Changing a minibinder against a CheX-like protein

The target is a bacterial chemotaxis phosphatase CheX-like domain-containing protein.

Target sequence: MKAEHINPFIISVSKIMKDICMLDLKIGKPFIKDDKYEEDSSLIKLGIIGALKGEVVLNLHYETALAVISKMMMMPVAEIDAIGQSAISELGNMIAGNAATVFANNSIIIDITTPDYCTGKEYQTSSKQMFCIPFASDIGELSINVFIEE

Starting binder sequence: KLERIRRKIRRHREFERLLRKGYERFMRRLERRGDEEARREAEEYKRHYGRLLRMSRENLRAQIRQILAQ

Backbone model:
């Protein structure tokens, strides 16, 4: 996996989580993993089209997702309902928009598709391997998971 | 090209609709309290709601501009 294909997502996750949720992220060591996730995780799936083809999955553990929704909306959240799902999907969409701009500044022209929300239980697994970039924060763990076709 | 823009707009409208529902429900709860602290909380939430909407709308415009420039 090339750094120029990953760094835009790292930059964008860090920026958007700071700007929208006032969270500082600590990046962990990237690793290769199977295309599957914890059953109760919140997943925001986005497609990559254009100069690159692939997909991105923003993965938040359940408690992390609750806290992120609460911070984003500035109100307490006890469960992830349709309003919460829409909020966290918009978070993924803002990350995608910023990543597309960063890619364009590096002369890599892509569009990132509209986000689709599901839980880890609902996620349709595949044989592809994901490049996982984990992050830690004061409210829990999340990761951005990237697949780029060759 | 046009279909990608339409899909982004449709998703954004749904986001705004749902966010407004949550905001109005919570604001009504604060109105029922009616104390001075509830009024201060309501003003803070209104400012944050407005800020979130502005950021979301700017992101949508930026994404559309990029598609149209391609």
């Amino acid at each position: 996996m090339k750094a120029e294909h990953i760094n835009p997502f790292i930059i964008s996750v860090s920026k958007i989580m700071k700007d929208i949720c006032m969270l500082d992220l600590k990046i962990g060591k990237p690793f290769i993993k199977d295309d599957k996730y914890e059953e109760d995780s919140s997943l925001i799936k986005l497609g990559i089209i254009g100069a690159l083809k692939g997909e991105v999955v923003l993965n938040l553990h359940y408690e992390t997702a609750l806290a992120v929704i609460s911070k984003m909306m500035m109100m307490p959240v006890a469960e992830i309902d349709a309003i919460g799902q829409s909020a966290i999907s918009e978070l993924g969409n803002m990350i995608a928009g910023n990543a597309a701009t960063v890619f364009a500044n590096n002369s890599i022209i892509i569009d990132i598709t509209t986000p689709d929300y599901c839980t880890g239980k609902e996620y349709q697994t595949s044989s592809k391997q994901m490049f996982c970039i984990p992050f830690a924060s004061d409210i829990g763990e999340l990761s951005i998971n990237v697949f780029i076709e060759e | 090209k046009l279909e990608r823009i339409r899909r982004k707009i449709r998703r954004h409208r749904e986001f705004e609709r749902l966010l407004r529902k949550g905001y109005e429900r919570f604001m009504r709860r604060l109105e029922r309290r009616g104390d001075e602290e509830a009024r201060r909380e309501a003003e803070e939430y209104k400012r944050h709601y407005g800020r979130l909407l502005r950021m979301s709308r700017e992101n949508l415009r930026a994404q559309i501009r990029q598609i149209l420039a391609q």

All structures and outcomes here are computed predictions, plausible but not verified by measurement.

The first trial changes the binder's second helix with Gln63→Ile, which is expected to hurt badly. Glutamine hydrogen-bonds to both the backbone and side chain of the target's Asn93 and rests against Gly97. Isoleucine still meets Gly97, but its hydrocarbon side chain cannot form those bonds, which probably explains the loss. The starting design remains the baseline.

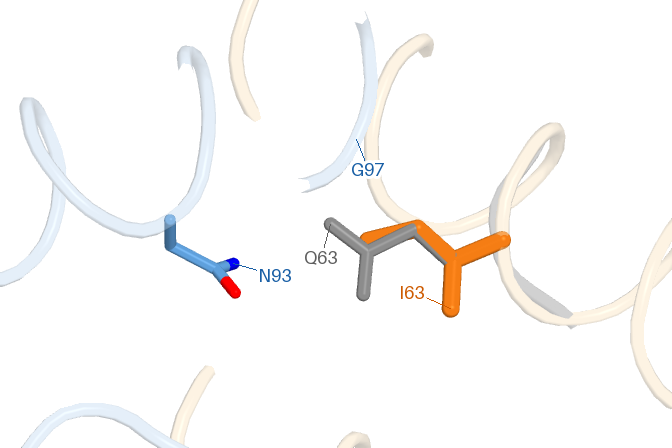
Gln63→Ile beside target Asn93 and Gly97, with the old side chain gray, the new one orange and target residues blue. The close-ups each come from a single predicted structure, whose polar contacts are dashed; the text goes by what most predictions agree on, which may be fewer bonds.

Lys8→Tyr, on the first helix, is also expected to hurt a great deal. Lysine forms a salt bridge with the target's Asp111 and a hydrogen bond to the backbone of Ile112. Tyrosine keeps the backbone bond and reaches target Thr114, but the bridge goes, as does packing by binder Leu18, Phe26 and Ile67. A flexible, positive side chain seems to suit this acidic spot better than a ring.

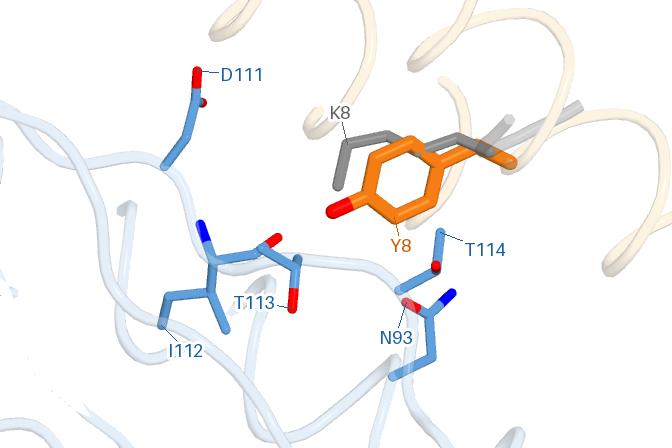
Lys8→Tyr near target Asp111, Ile112 and Thr114.

The combination Arg7→Tyr/Leu52→Ile/Ser56→Thr is expected to hurt. Tyr7 settles against target Thr114, which arginine only grazed, and Ile52 preserves the contact with target Met72. Thr56 retains serine's hydrogen bond to target Glu90 but no longer fits closely against it, and binder Leu18 and Phe26 lose some packing. The cost cannot be assigned to any single change.

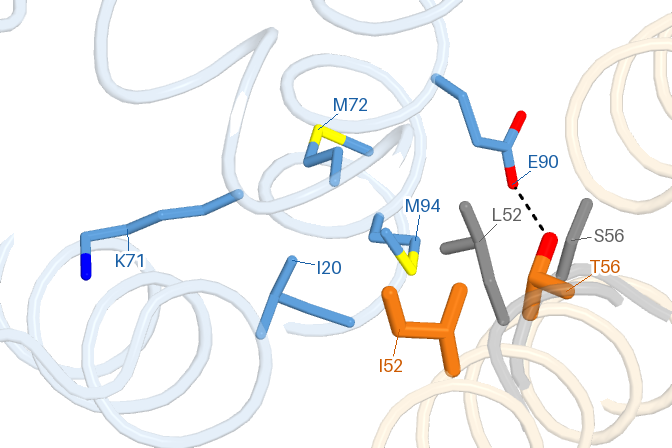
Leu52→Ile/Ser56→Thr with target residues including Met72 and Glu90.

With Arg4→Ala/Asn59→Asp/Gln63→Glu, the changes are expected to hurt severely. The binder can no longer be placed reliably, so its new contacts are unknown. In the baseline, Arg4 pairs with the target's Asp111, while Asn59 and Gln63 bond to its Asn93. Removing a positive charge and turning two amides into acids may both break those links and repel the acidic residues nearby.

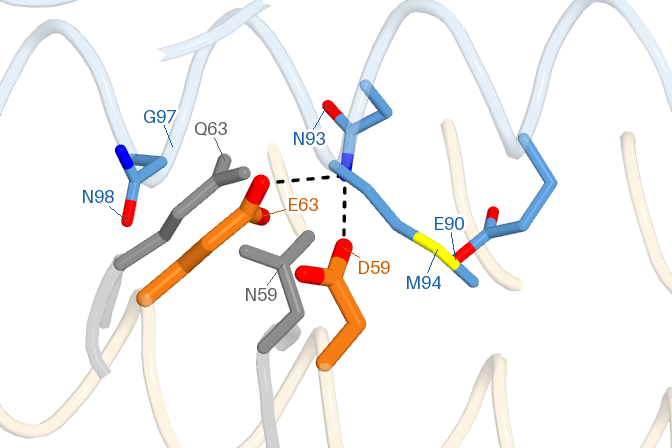
Asn59→Asp/Gln63→Glu around target Asn93, Met94 and Gly97.

On its own, Lys8→Asn is expected to hurt sharply, leaving no dependable bound arrangement. Asparagine is neutral and shorter than lysine, so it probably lacks both the charge for target Asp111 and the reach for the Ile112 backbone. Polarity alone does not appear to be enough here.

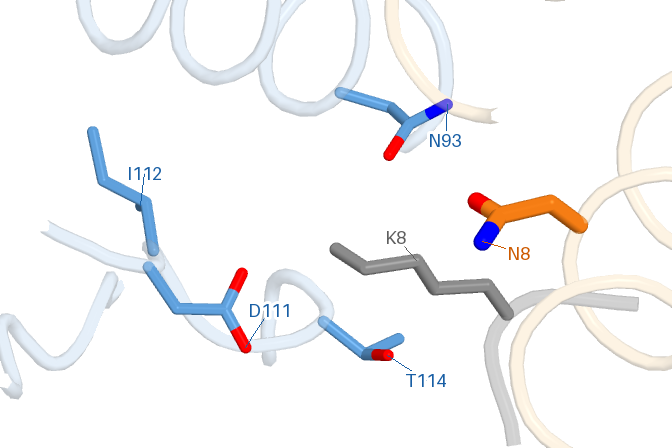
Lys8→Asn beside target Asp111 and Ile112.

Next comes Lys8→Trp/Arg11→Leu/Leu52→Ile, which is expected to hurt greatly. Where this binder would sit is uncertain. It gives up the charges that pair Lys8 with target Asp111 and Arg11 with target Glu90, and offering hydrophobic groups to both acids is a plausible cause.

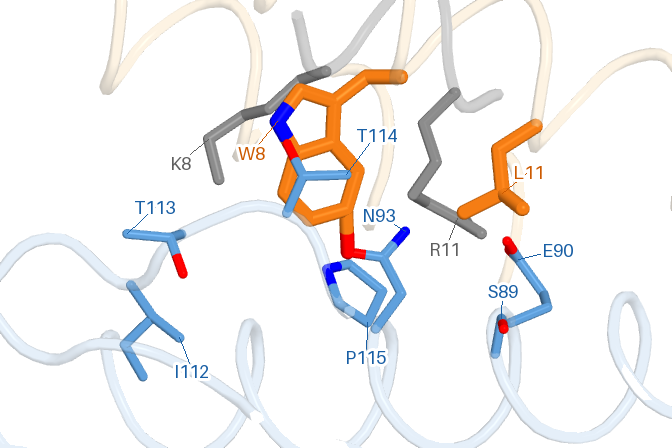
Lys8→Trp/Arg11→Leu near target Glu90, Ile112 and Thr114.

Arg11→Tyr is expected to help. Arginine forms a salt bridge with target Glu90 and lies against Glu90, Thr114 and Pro115. Tyrosine keeps that packing, extends it to Asn93, and replaces the bridge with hydrogen bonds to Glu90's side chain and backbone. Binder Arg4 also gains contact with target Ile49. A broad ring tipped with a hydroxyl seems to fill this site while still satisfying the acid. This design becomes the baseline.

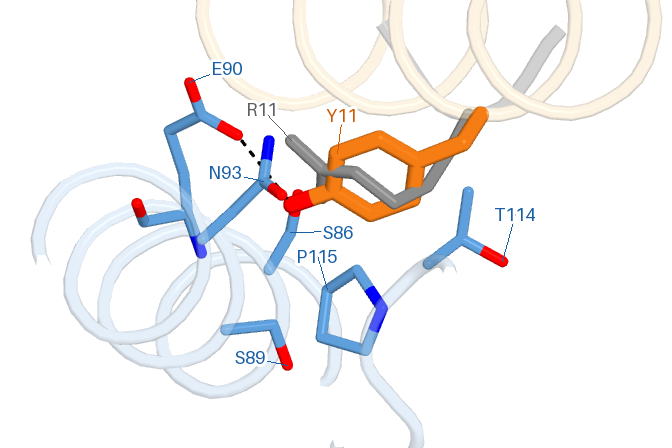
Arg11→Tyr among target Glu90, Asn93, Thr114 and Pro115.

Against that baseline, Arg4→Glu/Phe15→Met/Ser56→Leu is expected to hurt heavily. No trustworthy complex emerges, so only the old contacts offer clues. Glu4 puts a negative charge where arginine paired with target Asp111, Met15 removes a ring lying on target Ser86 and Glu90, and Leu56 lacks the hydroxyl that bonded to Glu90. Any of these could contribute.

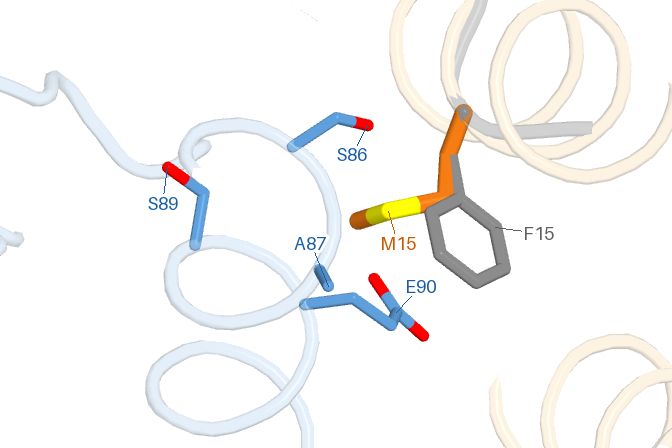
Phe15→Met near target Ser86 and Glu90, with the variant laid onto the earlier design's pose.

Tyr11→Leu/Phe26→Met/His48→Ile is likewise expected to hurt a lot. The binder shifts, and Leu11 merely brushes target Ile83, with tyrosine's Glu90 bonds gone. Met26 loses phenylalanine's hold on target Met75. Ile48 touches target Met22 and Met74 but cannot make histidine's bond to the Met72 backbone. Binder Lys8 loses its salt bridge too. The missing polar contacts may have helped keep the helices aligned.

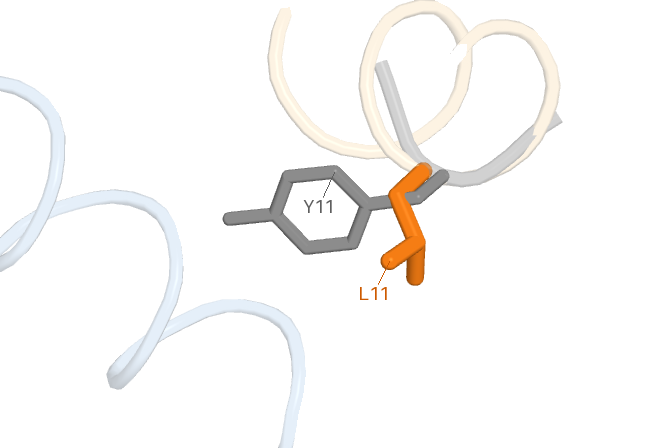
Tyr11→Leu with the old binder laid onto the new pose and no target residue near enough to draw.

The single change Tyr11→His is expected to hurt. Histidine still bonds to the side chain of target Glu90 and meets Thr114 and Pro115, but it loses the backbone bond and the packing against Glu90 and Asn93. The smaller ring apparently does only part of tyrosine's job.

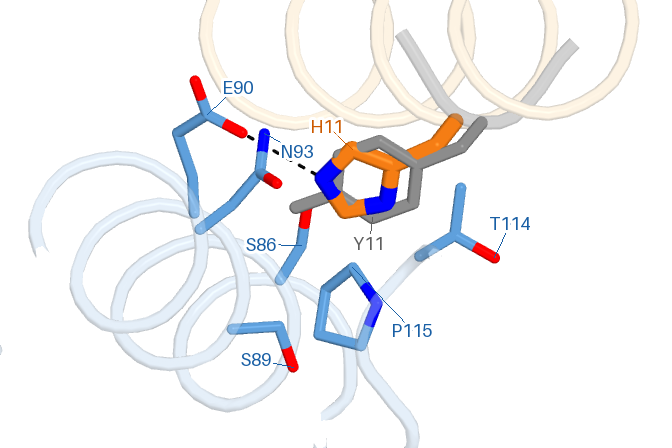
Tyr11→His with target Glu90, Asn93, Thr114 and Pro115.

Together, Lys8→Thr/Gly22→Val/Ile67→Arg are expected to hurt badly. Thr8 loses lysine's links to target Asp111 and Ile112, although Arg67 takes over both from the second helix, and Val22 gains packing against target Met73. Meanwhile, binder Tyr11 loses its bond to the side chain of target Glu90, and Ser56 its packing there. That disturbance may outweigh the gains, though the contacts do not fully explain so large a drop.

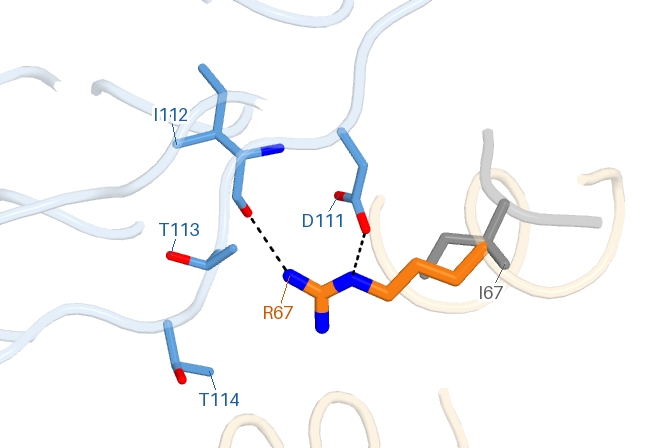
Ile67→Arg beside target Asp111 and Ile112.

At the binder's tail, Gln70→Val is expected to make little difference. Glutamine rests on target Ile109, whereas valine hardly reaches it, suggesting that this contact matters little. The baseline keeps Gln70.

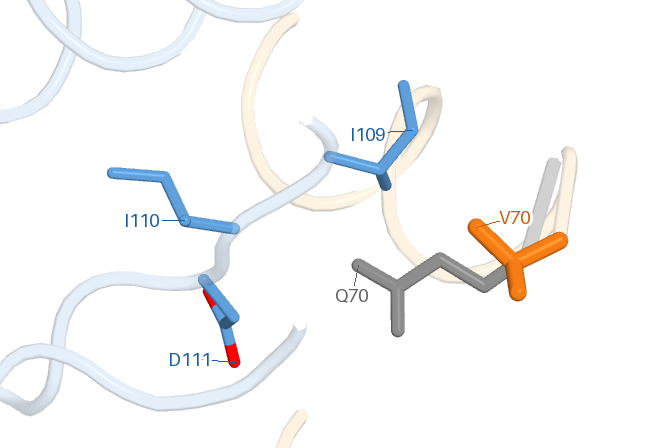
Gln70→Val near target Ile109, Ile110 and Asp111.

The trial of Phe15→Tyr/Leu19→Phe/Ser56→Tyr is expected to hurt severely. Tyr15 lies on target Ser86 and Glu90 as phenylalanine did, while Phe19 loses leucine's faint contact with target Met73. Tyr56 presses against target Glu90 and Met94 without serine's hydrogen bond, and binder Tyr11 loses both its packing against Glu90 and its bond to that side chain. Added bulk may be crowding the acid's partners.

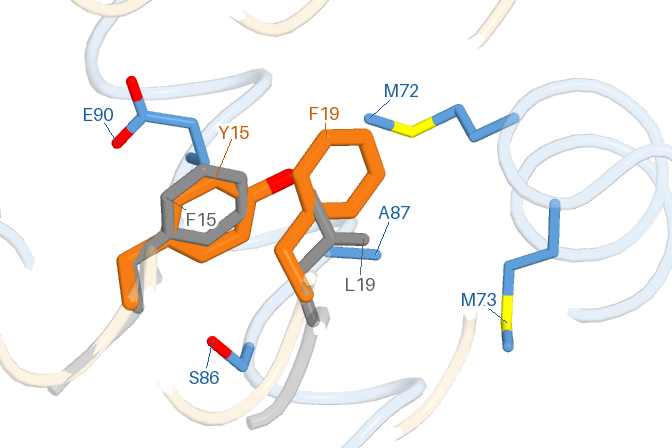
Phe15→Tyr/Leu19→Phe near target Met73, Ser86 and Glu90.

Arg4→Ile/His48→Tyr/Ser56→Ile is expected to hurt greatly, and the binder's position becomes uncertain. The isoleucines can reproduce neither Arg4's bridge to target Asp111 nor Ser56's bond to target Glu90. Tyrosine may also be too large for histidine's place against target Met72, Met73 and Met74.

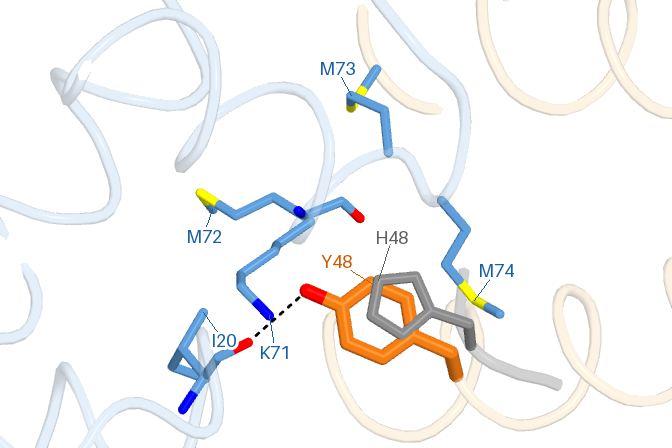
His48→Tyr beside target Met72, Met73 and Met74.

Little net effect is expected from Arg4→Leu/Arg51→Leu/Gln70→Tyr. Leu4 touches target Asp111 without a salt bridge, Leu51 gives up a marginal contact with target Asp19, and Tyr70 stays on target Ile109. Binder Lys8 also loses its bridge, and Asn59 its bond to the target's Asn93 backbone. The contacts do not explain why these losses are tolerated, but the Asp111 bridges appear dispensable in this setting. The changes are not kept.

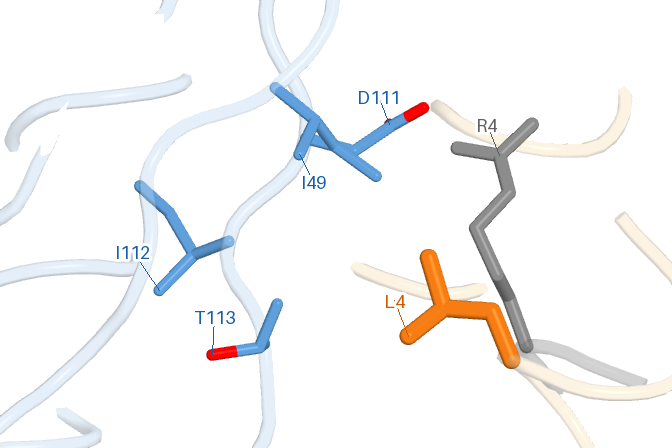
Arg4→Leu near target Ile49 and Asp111.

On the second helix, Tyr45→Ala/Arg51→Lys/Leu52→Val is expected to help. Ala45 replaces a ring that only skimmed target Met73, Met74 and Met75. Lys51 bonds to the backbone of target Asp19, which arginine scarcely reached, while Val52 eases away from target Ile20 and Met72. Binder His48 gains packing and a backbone bond with Ile20, and Leu19 settles against target Met73. Smaller side chains may let their neighbors fit more closely, though no one change can take the credit. All three are carried forward.

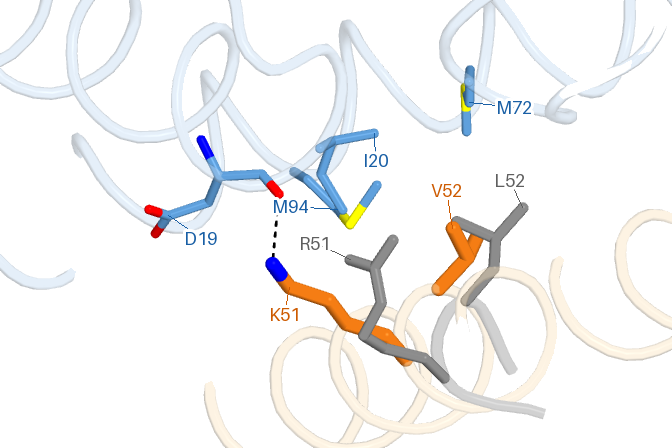
Arg51→Lys/Leu52→Val near target Asp19, Ile20 and Met72.

The best design overall carries Arg11→Tyr/Tyr45→Ala/Arg51→Lys/Leu52→Val. These changes are expected to help greatly relative to the start, and the interface is predicted with confidence.

Final binder sequence: KLERIRRKIRYHREFERLLRKGYERFMRRLERRGDEEARREAEEAKRHYGKVLRMSRENLRAQIRQILAQ

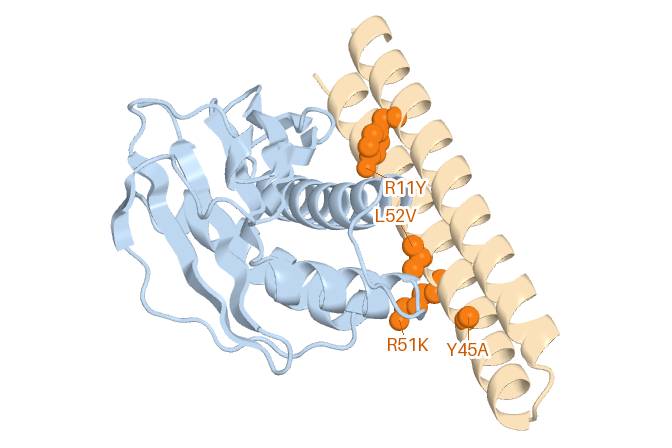
The final complex, with the target pale blue, the binder pale orange and side chains that differ from the start as orange spheres.

Against this target, the predictions favor well-placed hydrogen bonds around its Glu90 and Asn93. The clearest preferences, each tested by single changes, are for tyrosine at binder position 11 over arginine or histidine, a glutamine amide at 63 over isoleucine, and a long, flexible lysine at 8 facing target Asp111 and Ile112. A small hydroxyl-bearing serine at 56 also looks favored, along with Phe15 and Asn59, although these were only changed in combinations.

At the target's methionine-rich patch, the predictions favor hydrophobic packing from binder Leu19 and Phe26, and a His48 that both packs and bonds to backbone, accompanied by the smaller Ala45, Lys51 and Val52. Binder position 70 appears tolerant. The predictions argue against adding acids opposite target Asp111 or Asn93, crowding Glu90, and trading the central hydrogen-bonding side chains for purely hydrophobic ones.